The target is a fungal protein containing a CENP-V/GFA domain, and the binder is a 90-residue miniprotein that meets it with two helices. All structures and effects on binding described here are computed estimates that have not been tested by experiment.

Target sequence: MVQRATATCFCGAVQLEFPAEGEDMVDSFICNCTDCRKITASMFASNFIVKDSSMKHVRGEEKLTQYAQNKTIESGNTMTNFFCSVCGTLMYRRSSGFPGMSITRIGTVDDFSLHETLLKPRIEQFTKDRVSWFHGGDGVEQVEGNYYAGGK

Starting binder: GGSGGSSGGSREELEELLRRKRRQLERIRRLMRASESDLAEVKEKMKKANKKSSAKLKKKKAEVEEFMAELRAEMKMVEEEIKELEKQLS

The target's site includes a nonpolar patch made of V26, F98, P99 and M101. Around it lie the acidic E23, D27 and E141, the basic K51 and R122, and a loop bearing Y147 and Y148. Each step alters the working design, the best binder so far, and is compared with it.

The binder's L31, in the first helix, rests against target V26, F98 and M101. What does L31R do?

Prediction: The variant comes out far behind, with no reliable bound arrangement, so L31 stays. Arginine probably brings a charge into a greasy patch that has nothing to compensate it.

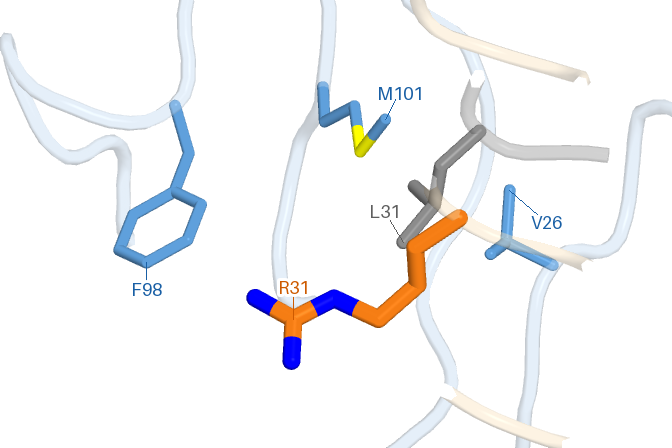
L31R beside target V26, F98 and M101, with the old side chain gray, the new one orange and target residues blue. The close-ups each come from a single predicted structure, whose polar contacts are dashed; the discussion ignores those that don't recur across predictions.

Binder R20 lies against target E141, and binder R33 forms a salt bridge with target E23. Binder R30 hydrogen-bonds to the target backbone at G22 and M25 while touching E23 and V26. How do R20V, R30E and R33K fare together?

Prediction: They fall far behind, and the model cannot place the binder with confidence. Glutamate cannot donate those hydrogen bonds and may repel target E23, though any of the three changes could contribute.

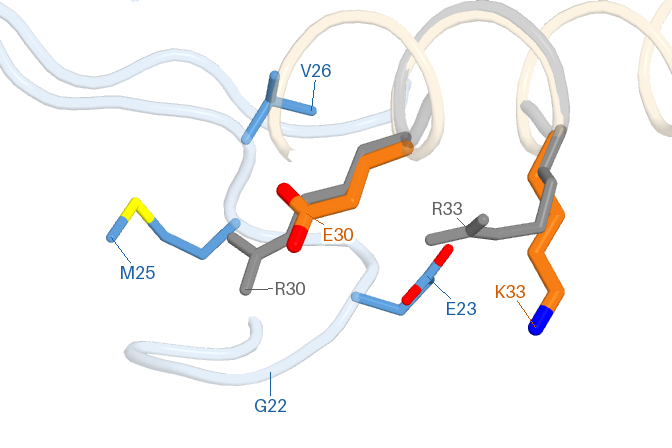
R30E and R33K, overlaid on the earlier pose, near target G22, E23, M25 and V26.

Binder Q24 touches target Y147, R33 pairs with target E23, and A34 sits against target K51. What follows from Q24W, R33N and A34E?

Prediction: This trio also ends up far behind, without a dependable pose. Added bulk or the loss of the R33 charge might be responsible, but the effects cannot be separated.

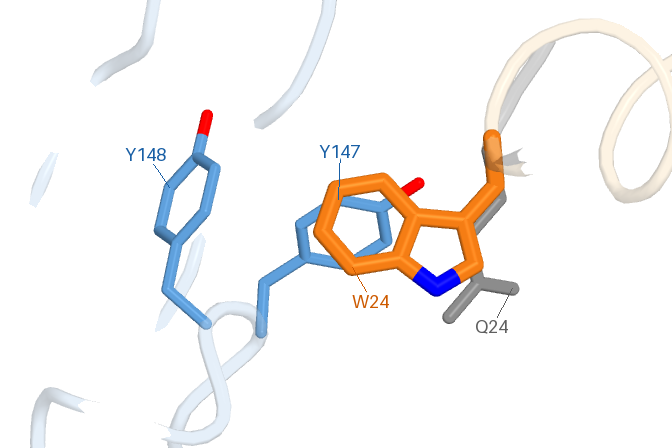
Q24W, overlaid on the earlier pose, near target Y147 and Y148.

On the binder's second helix, F67 leans on target F98 and P99. What happens with F67S?

Prediction: Serine puts the design far behind, and no convincing complex emerges. A small polar side chain probably leaves too much of this nonpolar surface uncovered.

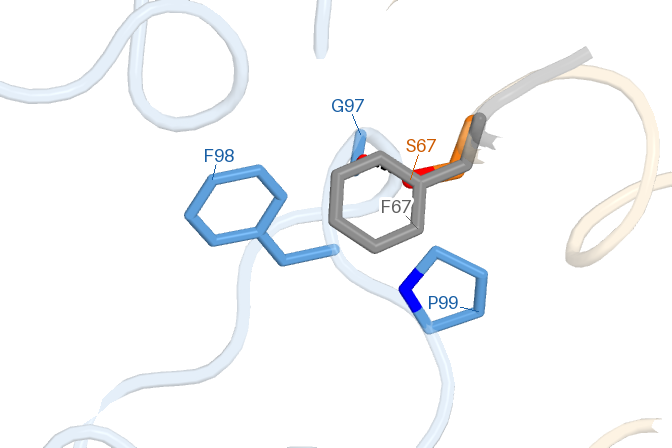
F67S beside target G97, F98 and P99.

Binder R30 reaches the backbone of target G22 and M25, passing E23 and V26. What is the effect of R30K alone?

Prediction: Lysine comes out far ahead and enters the working design. It keeps the same contacts, while binder R27 gains a salt bridge to target E141. Its compact charged tip may fit the backbone carbonyls better, although the contacts do not clearly explain so large a gain.

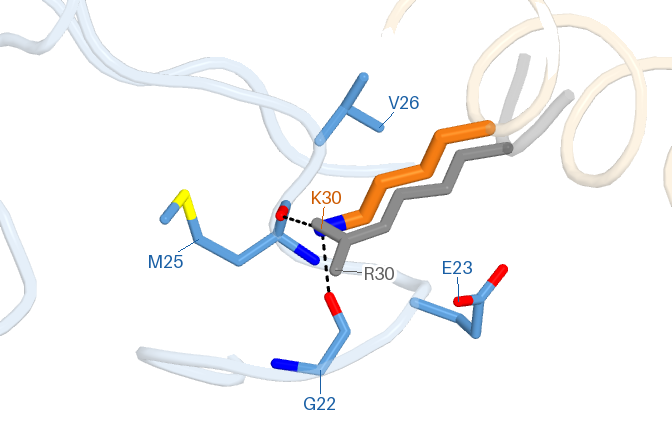
R30K beside target G22, E23, M25 and V26.

Binder L31 and F67 cover the nonpolar patch, and R33 pairs with target E23. How does the aromatic set L31Y, R33Y and F67W compare?

Prediction: It lands far behind, with the binder's placement uncertain. Larger rings may crowd the patch, and tyrosine cannot form the salt bridge, but no single cause is isolated.

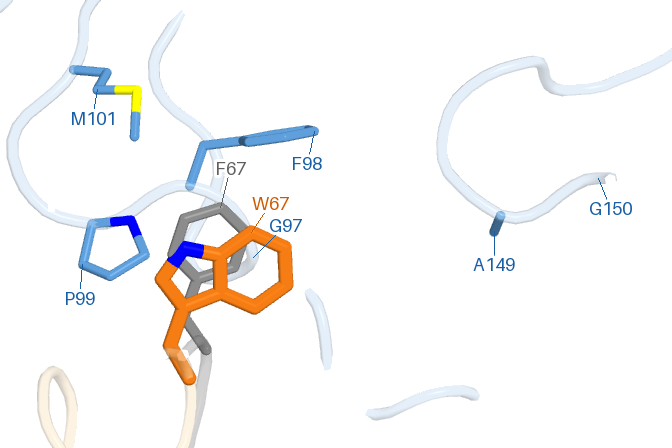
F67W near target F98, P99, M101 and A149.

Binder R27 forms salt bridges with target D27 and E141, touches I123 and Y147, and hydrogen-bonds to Y147. What does R27F bring?

Prediction: Phenylalanine comes out plainly behind, so R27 remains. The ring settles against target V26, D27, Y147 and Y148, but this packing apparently does not repay the lost polar bonds.

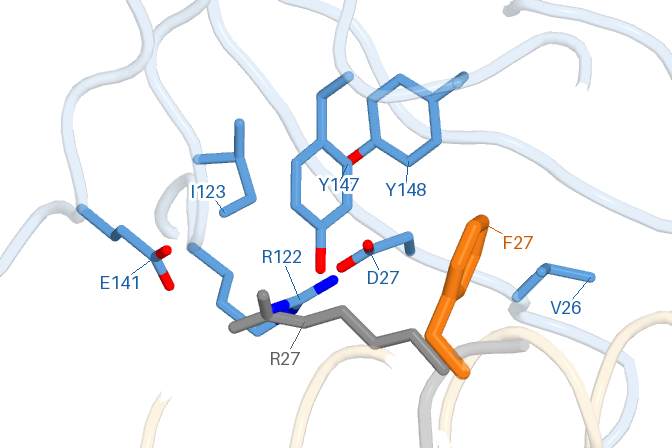
R27F among target V26, D27, E141, Y147 and Y148.

Binder G5, in a loop near the start of the chain, has no lasting contact with the target. Does G5N matter?

Prediction: The two designs come out about level, and G5 is kept. Asparagine makes no lasting contact either, which probably explains the indifference.

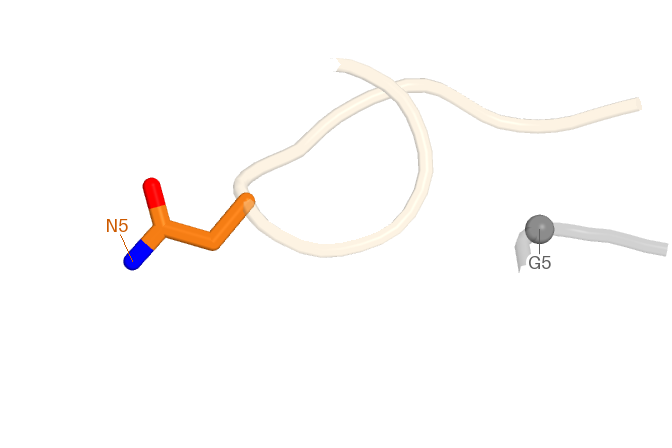
G5N, with the old binder overlaid on the new pose and no target residue close enough to draw.

Binder R27 still links target D27, E141, I123 and Y147. What about R27W?

Prediction: Tryptophan trails far behind and yields no trustworthy pose. Like phenylalanine it gives up the salt bridges, and its larger ring may be harder to accommodate.

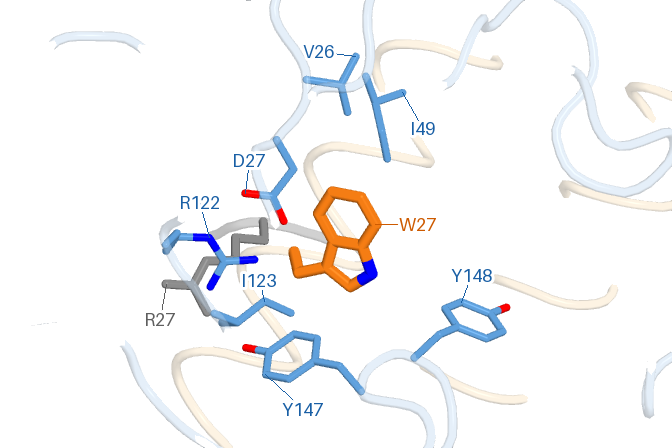
R27W near target D27, R122, I123, Y147 and Y148.

Binder R23 now forms a salt bridge with target E141, R27 pairs with both acids D27 and E141, and binder E41 grazes target S53. Where do R23N, R27F and E41N lead?

Prediction: The combination is plainly behind. Binder N23 only brushes target R122 and Y147, F27 packs as it did alone, and N41 has no steady partner. Binder K30 adds a hydrogen bond to the target's V26 backbone, but the lost salt bridges probably outweigh it.

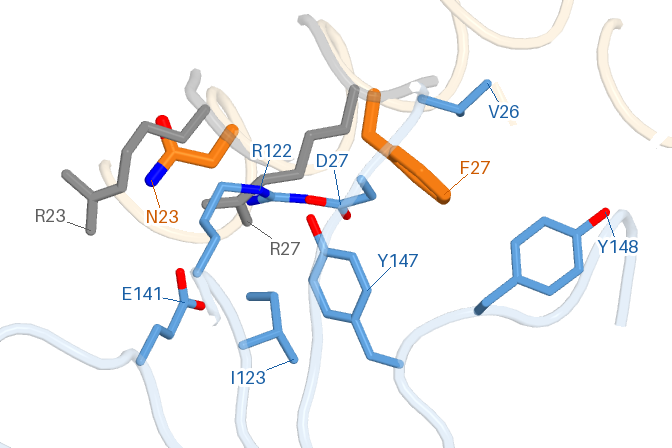
R27F and R23N near target D27, R122, E141 and Y147.

Binder R20 touches target E141, Q24 touches target Y147, and E63 lightly meets target P99. What comes of R20N, Q24L and E63Y?

Prediction: The variant drops far behind, with no well-defined complex. Removing a positive charge near target E141 could hurt, but the contacts do not identify a cause.

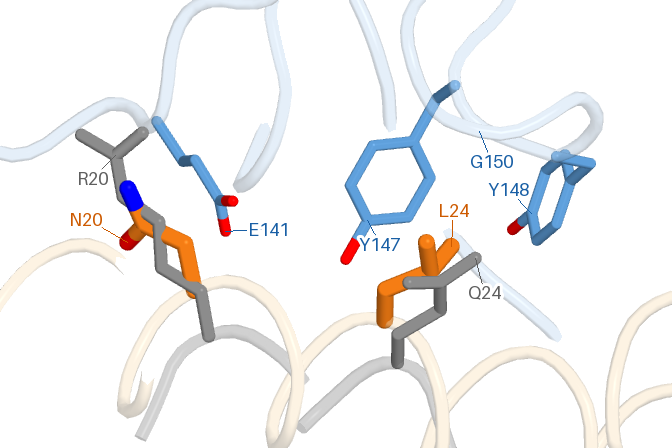
R20N and Q24L near target E141, Y147, Y148 and G150.

Binder D38 forms a salt bridge with target K51. How does D38N fare?

Prediction: Asparagine comes out plainly ahead and joins K30 in the working design. It lies against target K51 and G100 and hydrogen-bonds to the G100 backbone. Binder E41 also gains a hydrogen bond to target S53, and E63 packs against target P99. Unlike aspartate, the amide can donate a hydrogen bond, which may be worth more here than an exposed charge pair.

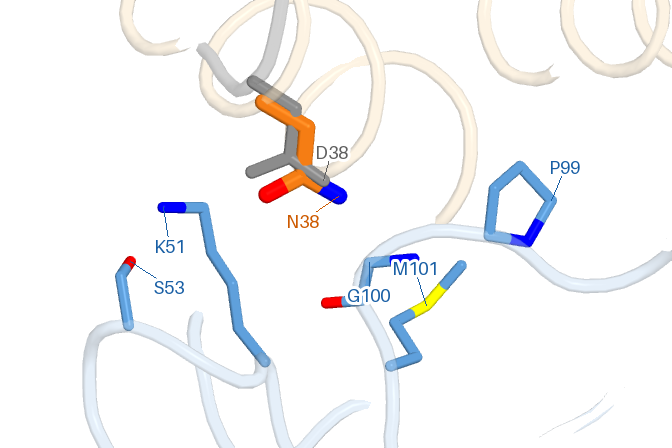
D38N beside target K51, S53, P99, G100 and M101.

Binder R20 now pairs with target E141, A34 skims target V26 and K51, and E41 bonds to target K51 and S53. What do R20Y, A34L and E41Y do?

Prediction: Together they come out far behind, and the pose becomes unreliable. Two salt-bridging residues are removed and leucine may crowd the space at 34, so several explanations fit.

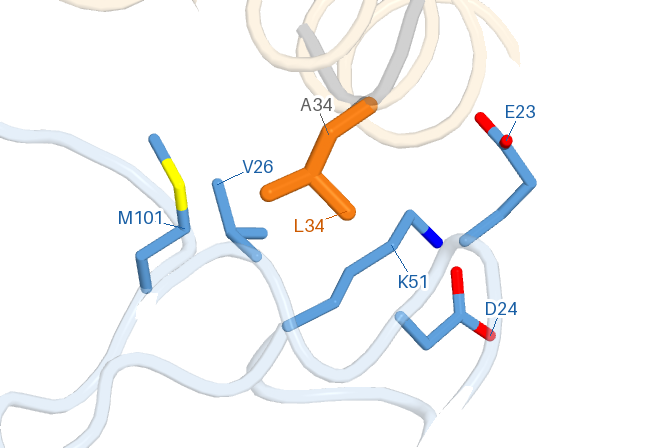
A34L, overlaid on the earlier pose, near target E23, V26, K51 and M101.

Binder A34 sits near target V26 and K51, and S37 hydrogen-bonds to K51. Binder F67 now spans target F98, P99, M101, A149 and G150. How do A34L, S37L and F67I compare?

Prediction: This set, too, is far behind, with no credible placement. Every variant that enlarges A34 has fared poorly, suggesting limited room, but each also carries other changes.

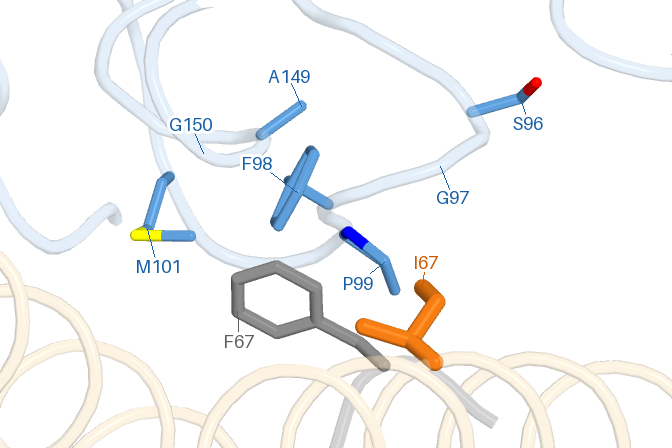
F67I near target F98, P99, M101, A149 and G150.

Binder R27 contacts target D27, I123 and Y147, K60 grazes target P99 and G100, and F67 covers the stretch around F98. What results from R27F, K60L and F67L?

Prediction: The three come out plainly ahead, and all enter the working design. F27 packs against target D27, R122, Y147 and Y148, both leucines rest on target P99, and binder R20 gains a hydrogen bond to the target's Q142 backbone. Since R27F alone fell behind in an earlier design, its value may depend on its surroundings. Nonpolar packing around P99 may help, but no one change can take the credit.

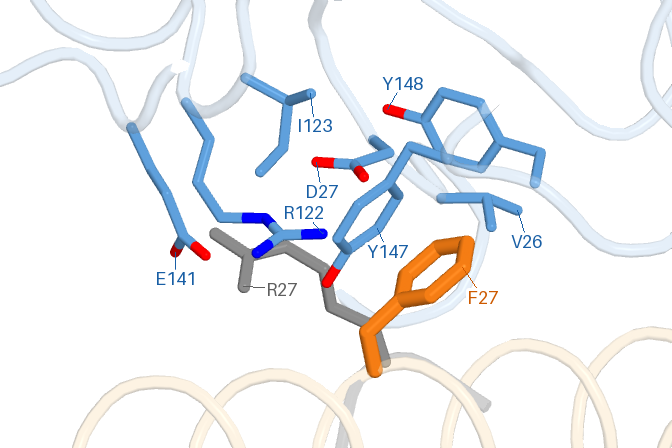
R27F among target D27, R122, Y147 and Y148.

Binder E74 makes only glancing contact with target Y147 and A149. What does E74Q do?

Prediction: Neither design comes out ahead, and E74 stays. Glutamine merely brushes target A149 and G150, so charge seems to matter little at this edge.

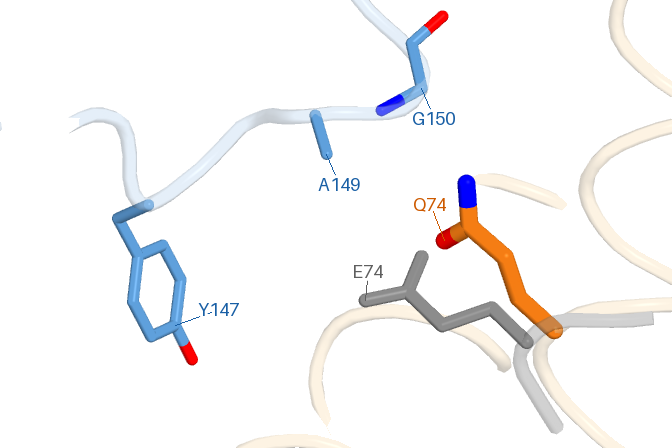
E74Q near target Y147, A149 and G150.

The best design overall carries R27F, R30K, D38N, K60L and F67L. It comes out far ahead of the start in the prediction, with a confidently modeled interface.

Final binder: GGSGGSSGGSREELEELLRRKRRQLEFIRKLMRASESNLAEVKEKMKKANKKSSAKLKKLKAEVEELMAELRAEMKMVEEEIKELEKQLS

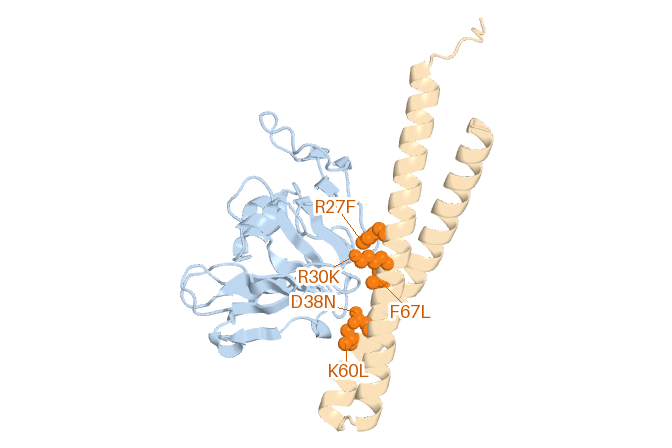
The whole final complex, with the target pale blue, the binder pale orange and the side chains that differ from the start shown as orange spheres.

The predictions favor a nonpolar center, with binder L31 on target V26, F98 and M101, and binder L60, V64 and L67 around target P99. Charge at binder position 31 and a small polar residue at 67 are each strongly disfavored. At binder position 27, arginine is preferred in single comparisons, phenylalanine is accommodated alongside L60 and L67, and tryptophan fares poorly.

Around that center, the clearest predicted gains come from hydrogen-bond donors facing the target's backbone: lysine at binder position 30 and asparagine at 38. The best design also keeps binder R20 and R23 toward target E141, R33 toward target E23, and a small A34 with polar S37 and E41 beside target K51. The evidence for these comes from contacts and combined changes, so it is less certain, but it argues against stripping those charges or adding bulk at 34.